The target was an HPt domain-containing protein from Fibrisoma, and the sequence used may represent one domain of it. The site was a largely helical surface that included a short loop. The binder was an antibody Fv, with residues numbered sequentially along VH and VL. All structures and binding outcomes below were computed, and none was measured experimentally.

Target sequence: MTPQNQDTQQLMTVTLQGLQGDVTTLAPQANDLIEQWNKVLGEGYDTRDDVADELYQLKRVLAEGRIAQIASSLHTLCKLTRRAADTADEDTAAQLRQLADTLDDASARIAQSR

Starting design: VH: QVQLVQSGAEVKKPGSSVKVSCKASGGTYSSNIFSWVRQAPGQGLEWMGWIVTDIDETNYAQKFQGRVIITADESSNTAYMELNSLKSEDTAVYYCAKYGYIRDYDTGEVYYVGLAIWGQGTMVTVSS VL: DIVLTQTPLSLPVSLGDQASISCRSSQSLTYGGGINFLHWYLQKPGQSPKLLIYKGSNRLSGVPDRFSGSGSGTDFTLKISRVEAEDLGVYFCSQDFQDSPITFGAGTKLELK

The two are predicted to dock like this:
């Protein structure tokens, strides 16, 4: 198994843990979350520039406490993660699609918590 | 860069409904949020609500809760505002607006600023 | 809802005057290490509103430097150092604090004496 598969599992864990509570308190943890997403999605994929832009947006909306926009950013990251999965090897693609599902679920939960 | 084009003026009778469209086109990036703001003649600005189009989430100002329905068609980049049970005091110009987009070239960060992108407005006149 | 109170509601000026407009919020608009969720718009007759100042003090690209915004917390000010004819119209502040309903001040009409 590649190091990238281990990084994807850690990103899912951090994403689930970070998004369990009041997301407006997540801002102190945003840099760690963004760093782990860059590890998984930032290199080796044609989506890397779109991911970088969205991660900067997510960092900003987390810092601003904008719950609907946090949910939208997570949904966009879901779509980008699925695009990356379409070009990955079979084992990596399965993990990326699982991460995408995690992002989509988190997006829906956060949108409803408003 | 992004442009918002709204549907044309409407004249309505009390008790009826109006549905105004707002199509976004051009530009590279804008927020996934459409806001609707109205202005009665000689009056100030009144936010009615927004929709976050990709997750289909709405937020309505309390004054309009129960009378306004904001929807969107993501495939056509078009938002809609429907106002029901019209009264003469609903006579106003109805605007759609979106957050503007800024890239900070020093940090590379991308973020949204206030409502920088406005449609041309749609006059809705409610008269008996 | 967050209430924004603008003063004055009418501001008669001569061209070249300095103008100052106040916006007071019913609650703090400062969040996340000093970010101010207060914005200033100008609406000229027959036109859509135009954003001038975002997040308290930042001029949008193309806005002349005679416009400046300041303040934090609940008290914000828009200043025009030397009023020109193109600056006439109605100014309003607006807040978009977190996911609160967006609100506007009642407006300040900047007009010639």
């Amino acid at each position: 198994m590649t190091p990238q598969n281990q990084d994807t599992q850690q990103l899912m864990t951090v994403t689930l843990q970070g998004l369990q509570g009041d997301v407006t308190t997540l801002a102190p943890q945003a840099n760690d979350l963004i760093e782990q997403w860059n590890k998984v999605l930032g290199e080796g994929y044609d989506t890397r520039d779109d991911v970088a832009d969205e991660l900067y947006q997510l960092k900003r909306v987390l810092a601003e406490g904008r719950i609907a926009q946090i949910a939208s950013s997570l949904h966009t990251l879901c779509k980008l993660t699925r695009r990356a999965a379409d070009t990955a090897d079979e084992d990596t693609a399965a993990q990326l699609r699982q991460l995408a599902d995690t992002l989509d679920d988190a997006s829906a939960r956060i949108a409803q918590s408003r | 860069q992004v442009q918002l084009v709204q549907s044309g003026a409407e004249v309505k009778k009390p008790g009826s409904s109006v549905k105004v469209s707002c199509k976004a086109s051009g530009g590279t990036y804008s927020s996934n949020i459409f806001s609707w703001v109205r202005q009665a003649p000689g009056q100030g600005l009144e936010w009615m609500g927004w929709i976050v189009t990709d997750i289909d989430e709405t937020n309505y100002a309390q004054k309009f809760q129960g009378r306004v329905i904001i929807t969107a068609d993501e495939s056509s980049n078009t938002a809609y505002m429907e106002l029901n049970s019209l009264k003469s005091e609903d006579t106003a110009v109805y605007y759609c607006a979106k957050y503007g987009y800024i890239r900070d070239y020093d940090t590379g960060e991308v973020y949204y600023v206030g409502l920088a992108i406005w449609g041309q407005g749609t006059m809705v006149t409610v008269s008996s | 809802d967050i209430v924004l109170t603008q003063t004055p509601l009418s501001l008669p000026v001569s061209l070249g005057d300095q103008a100052s407009i106040s916006c007071r919020s019913s609650q703090s608009l400062t969040y996340g290490g000093g970010i101010n969720f207060l914005h200033w718009y100008l609406q000229k007759p027959g036109q859509s509103p135009k954003l001038l100042i975002y997040k308290g003090s930042n001029r949008l690209s193309g806005v002349p430097d005679r416009f400046s915004g300041s303040g934090s917390g609940t008290d914000f000010t828009l200043k025009i150092s030397r009023v020109e004819a193109e600056d006439l119209g109605v100014y309003f502040c607006s807040q978009d604090f977190q996911d609160s309903p967006i609100t506007f001040g009642a407006g300040t009409k900047l007009e010639l004496k």

Binder residues carry the prefix VH or VL, and residues without one belong to the target. Initially, CDR-H2 lay against the helix bearing A68, S72 and H75, CDR-H3 faced the helix running from D53 to R60, and VL covered the region around the G65 and R66 loop.

In trial 1, given VH D54->N in CDR-H2, the model expected greatly improved binding. The aspartate had hydrogen-bonded to S72 and rested against H75. Asparagine kept both contacts, packed against S72, and added hydrogen bonds to T76 and the S72 backbone, although framework VH E74 lost its salt bridge with K79. An amide can donate as well as accept hydrogen bonds, which probably suited this hydroxyl-rich patch. The mutant became the working design.

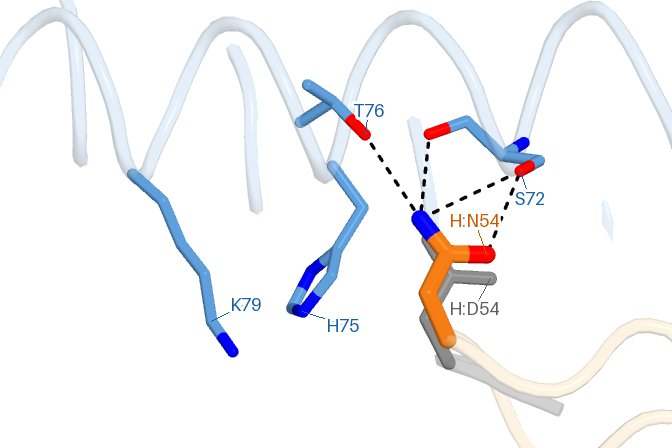
VH D54->N with S72, H75, T76 and K79, showing the old side chain in gray, the new one in orange and target residues in blue. These views use one predicted model apiece and draw its polar contacts as dashes; the description keeps to bonds found in a majority of the models.

In trial 2, introducing VH E109->T, VH Y112->F and VL Q98->F compromised predicted affinity. In CDR-H3, VH T109 still touched Y56 but lacked the glutamate's salt bridges with K59 and R60, while VH F112 settled against Q57, which the tyrosine had only grazed. In CDR-L3, VL F98 contacted E64 instead of G65. Removing an acid beside two basic residues was a plausible cause, but it was not tested alone. The set was discarded.

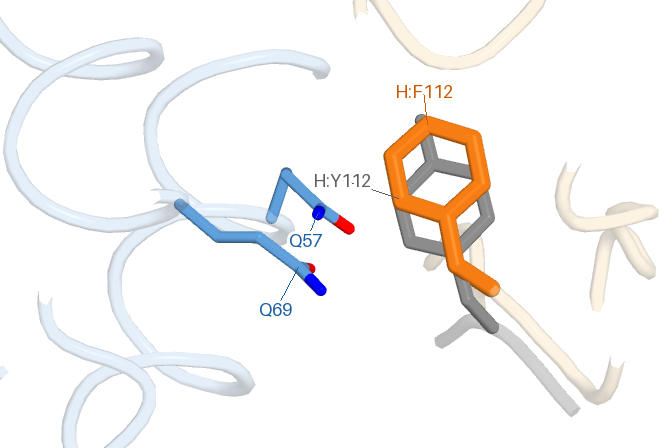
VH Y112->F with Q57 and Q69.

In trial 3, the CDR-H2 mutant VH I55->S was predicted to be strongly affinity-reducing. Isoleucine had packed against A71, S72 and H75, whereas serine only brushed A108, A111 and Q112. Hydrogen bonds from VH N32 to S72 and from VH N54 to T76 also disappeared. A small polar residue apparently could not replace the hydrophobic bulk, and isoleucine was retained.

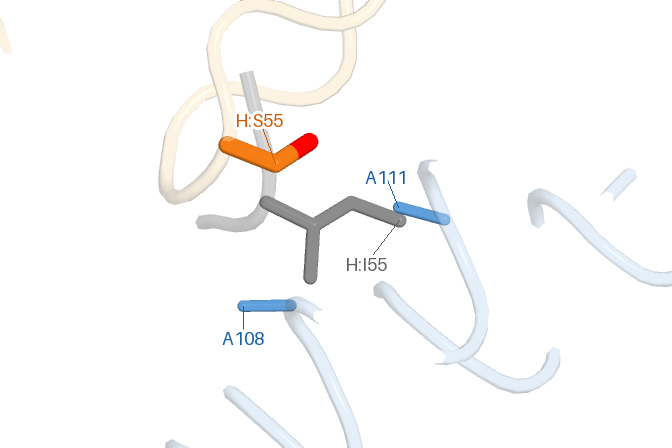
VH I55->S with A108 and A111, the old binder laid onto the new pose.

In trial 4, with VL D99->N in CDR-L3, the expected binding was diminished. Aspartate had hydrogen-bonded to the backbones of both I67 and A68. Asparagine kept the I67 contacts but lost the bond to A68. A carboxylate, with two acceptor oxygens, probably matched consecutive backbone NH groups better. The mutation was dropped.

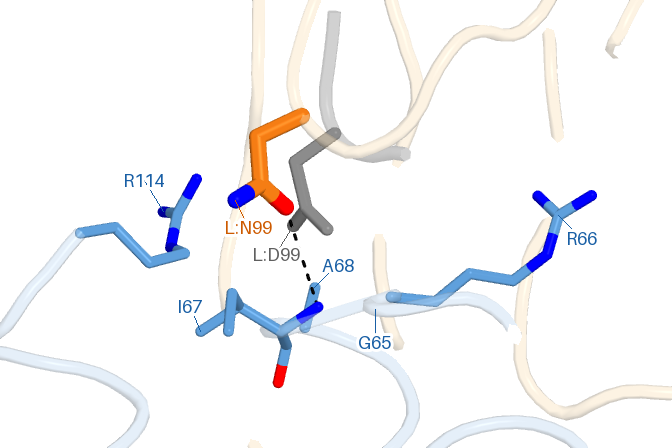
VL D99->N with G65, R66, I67, A68 and R114.

In trial 5, combining VH V52->S, VH I55->N and VL Y31->W severely compromised predicted affinity. VH V52 had lain at the fringe of A68 and S72, VH I55 against A71, S72 and H75, and VL Y31, in CDR-L1, against E64 and G65. The variant could not be placed reliably on the target, so no new contacts could be assessed. Losing the isoleucine may have contributed, as in trial 3. None of the three was kept.

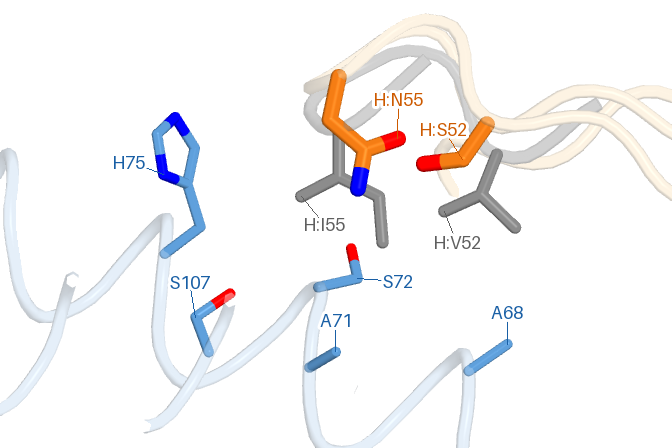
VH I55->N and VH V52->S with A68, A71, S72, H75 and S107, the variant laid onto the earlier design's pose.

In trial 6, VH I55->G was classed by the model as strongly affinity-reducing. Glycine made no persistent contact in place of the isoleucine's packing, and neighbouring VH N54 lost its hold on S72, although VH N32 gained contacts there. As with serine, the result suggested that the bulky side chain both covered the helix and steadied its neighbour. The working design was unchanged.

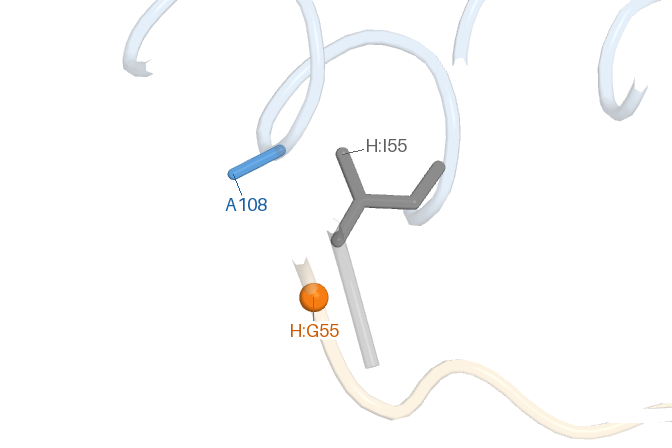
VH I55->G with A108, the old binder laid onto the new pose.

In trial 7, given VH N32->R in CDR-H1, the model expected improved binding. Asparagine had hydrogen-bonded only to S72. Arginine kept that bond, added one to T76 and formed a salt bridge with E54. Its length and positive charge probably allowed it to link the two helices. The mutation joined the working design.

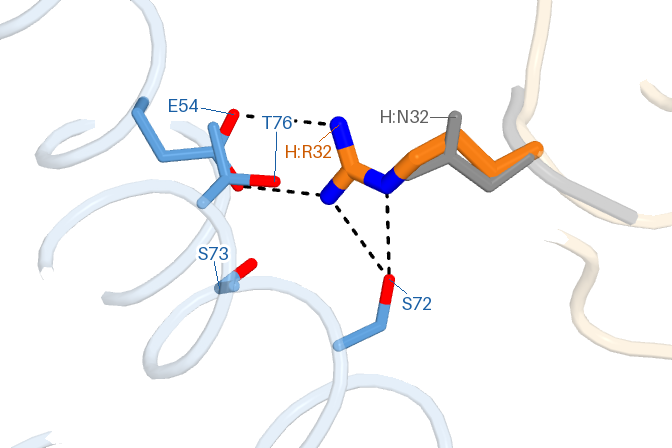
VH N32->R with E54, S72, S73 and T76.

In trial 8, introducing VH N54->L lowered predicted affinity. Leucine could not reproduce the asparagine's hydrogen bonds to S72 and T76, and lay against K79 and L80 in a shifted pose. VH R32 gained a salt bridge with D50 but lost its bond to S72, and VH I55 left A71. The polar network appeared to hold the binder in register, and asparagine was retained.

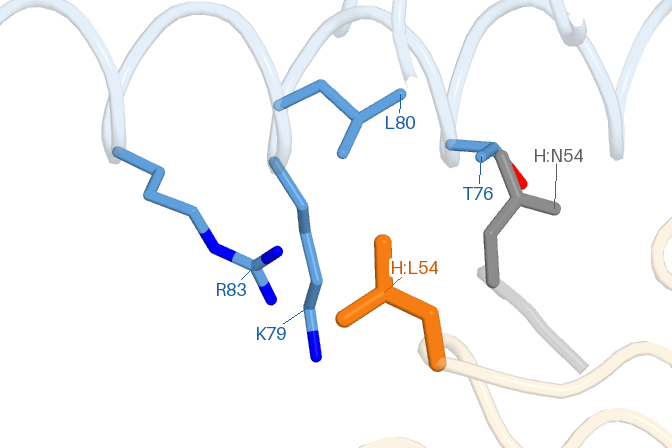
VH N54->L with T76, K79, L80 and R83, the old binder laid onto the new pose.

In trial 9, the mutant carrying VH N54->W, VH E109->W and VL F37->P was predicted to be strongly affinity-reducing. The original residues had supplied, respectively, hydrogen bonds to S72 and T76, salt bridges with K59 and R60, and CDR-L1 packing against E64 and R66. No dependable pose emerged. With three parts of the interface altered at once, the cause could not be assigned, and the set was discarded.

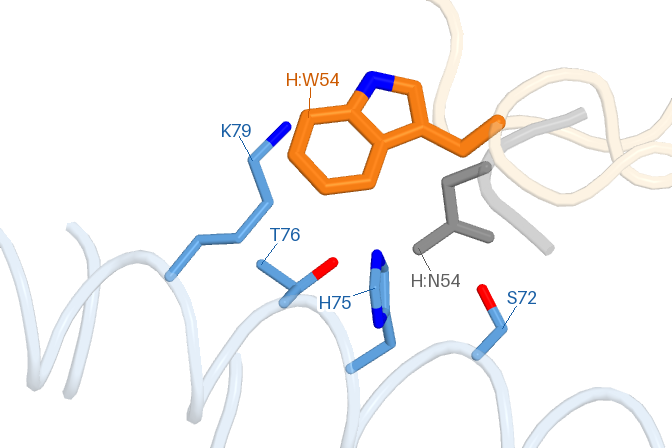
VH N54->W with S72, H75, T76 and K79, the variant laid onto the earlier design's pose.

In trial 10, with VL Q98->R, the expected binding was essentially unaltered. Arginine packed against G65, as glutamine had, and added a hydrogen bond to its backbone. That extra bond brought no evident benefit, for reasons the contacts did not reveal. The working design stayed as it was.

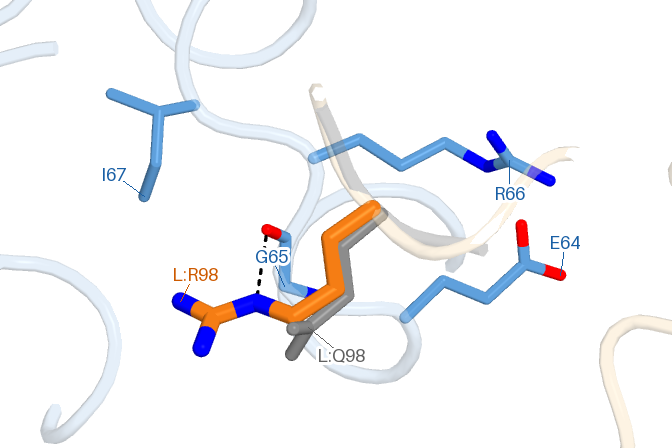
VL Q98->R with E64, G65, R66 and I67.

In trial 11, introducing VH R32->Y, VH I55->T and VH G108->D sharply lowered predicted affinity. VH Y32 kept the bond to T76 but lost those to E54 and S72. VH T55 touched H75 but no longer A71 or S72, and VH D108, like the glycine, scarcely reached Y56. VH E109 also lost its salt bridge with R60. The losses at VH 32 and VH 55 were plausible but inseparable causes, and the set was rejected.

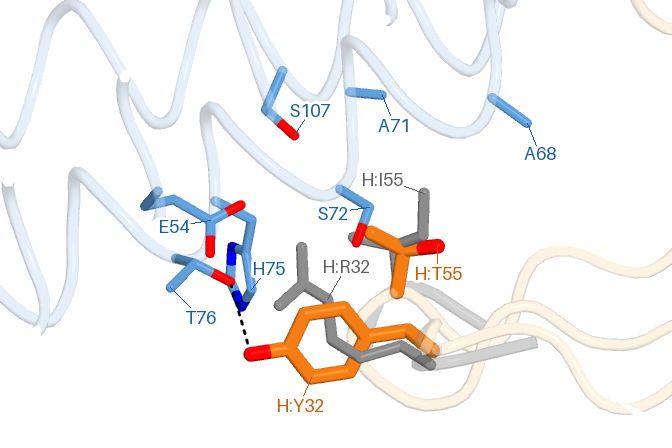
VH I55->T and VH R32->Y with E54, A68, A71, S72, H75, T76 and S107.

In trial 12, VL F37->S was predicted to be roughly affinity-neutral. The phenyl ring had lain against E64 and R66, whereas serine only skimmed R66. Nearby VL I35 gained packing against A63 and E64, which may have compensated. The mutation was not carried forward.

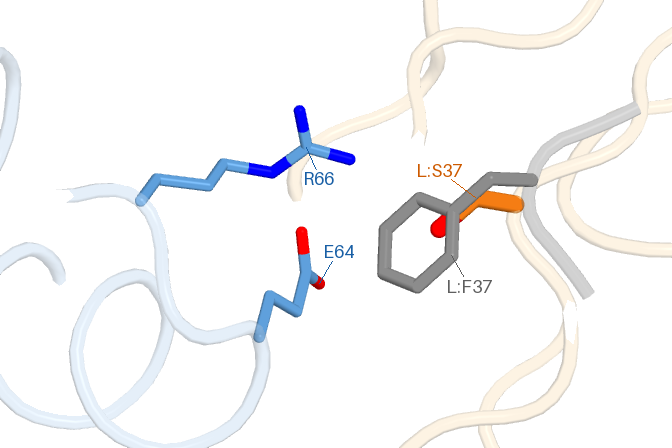
VL F37->S with E64 and R66.

In trial 13, given VH E109->D, VH Y112->I and VL Q98->R, the model expected improved binding. The shorter VH D109 kept the salt bridge with K59 but gave up R60 and Y56. VH I112 packed against R60 and R66, where tyrosine had contacted Q57, and VL R98 again bonded to the G65 backbone. VH V110 gained Y56 packing and a backbone hydrogen bond to R60, and VH Y99 bonded to R66, while VL D96 lost a backbone bond to R66 and VL D99 a salt bridge with R114. Because VL Q98->R alone had been neutral, the gain probably involved the CDR-H3 changes, though neither was isolated. All three entered the working design.

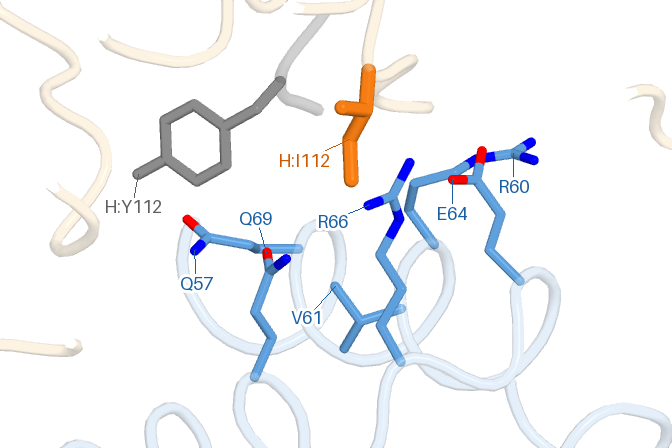
VH Y112->I with Q57, R60, V61, E64, R66 and Q69.

In trial 14, combining VH I112->G, VL Y31->M and VL F37->L compromised predicted affinity. VH G112 lost the packing against R60 and R66, VL M31 kept E64 but not G65, and VL L37 made only marginal contact with E64 and R66. The bonds from VH Y99 to R66 and from VH V110 to R60 also vanished. Since VL 37 had tolerated serine, the other two mutations seemed likelier causes. The set was discarded.

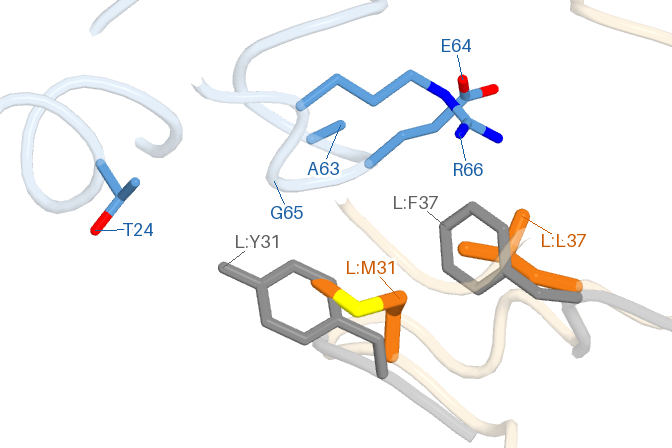
VL Y31->M and VL F37->L with T24, A63, E64, G65 and R66.

The best design overall came from trial 13 and carried VH N32->R, VH D54->N, VH E109->D, VH Y112->I and VL Q98->R. It was predicted to bind far better than the starting design, with a confidently modelled interface.

Final design: VH: QVQLVQSGAEVKKPGSSVKVSCKASGGTYSSRIFSWVRQAPGQGLEWMGWIVTNIDETNYAQKFQGRVIITADESSNTAYMELNSLKSEDTAVYYCAKYGYIRDYDTGDVYIVGLAIWGQGTMVTVSS VL: DIVLTQTPLSLPVSLGDQASISCRSSQSLTYGGGINFLHWYLQKPGQSPKLLIYKGSNRLSGVPDRFSGSGSGTDFTLKISRVEAEDLGVYFCSQDFRDSPITFGAGTKLELK

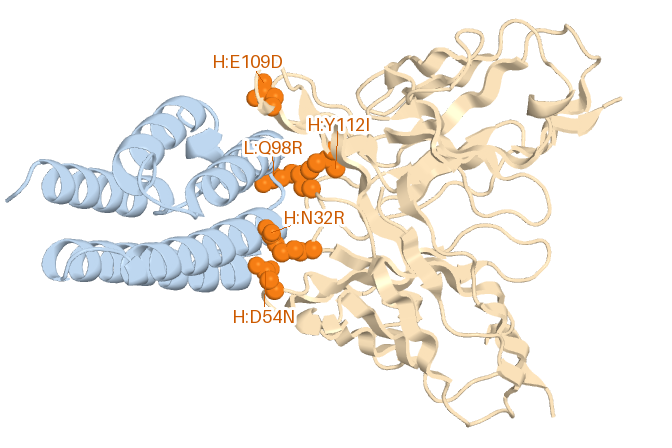
The whole final complex, with the target in pale blue, the binder in pale orange and side chains that differ from the start as orange spheres.

Overall, the predictions favored a close fit to the helix spanning A71 to T76. This called for a bulky hydrophobic residue at VH 55 against A71, S72 and H75, an amide at VH 54 bonding to S72 and T76, and a long cation at VH 32 reaching E54. They also favored a carboxylate at VL 99 against the I67 and A68 backbone. Combined mutations gave weaker support for an acid at VH 109 beside K59 and an aliphatic residue at VH 112 against R60 and R66, while VL 37 and VL 98 each tolerated a substitution. The predictions argued against small or polar residues at VH 55, hydrophobic residues at VH 54, and removing the negative charge at VL 99 or, less certainly, VH 109.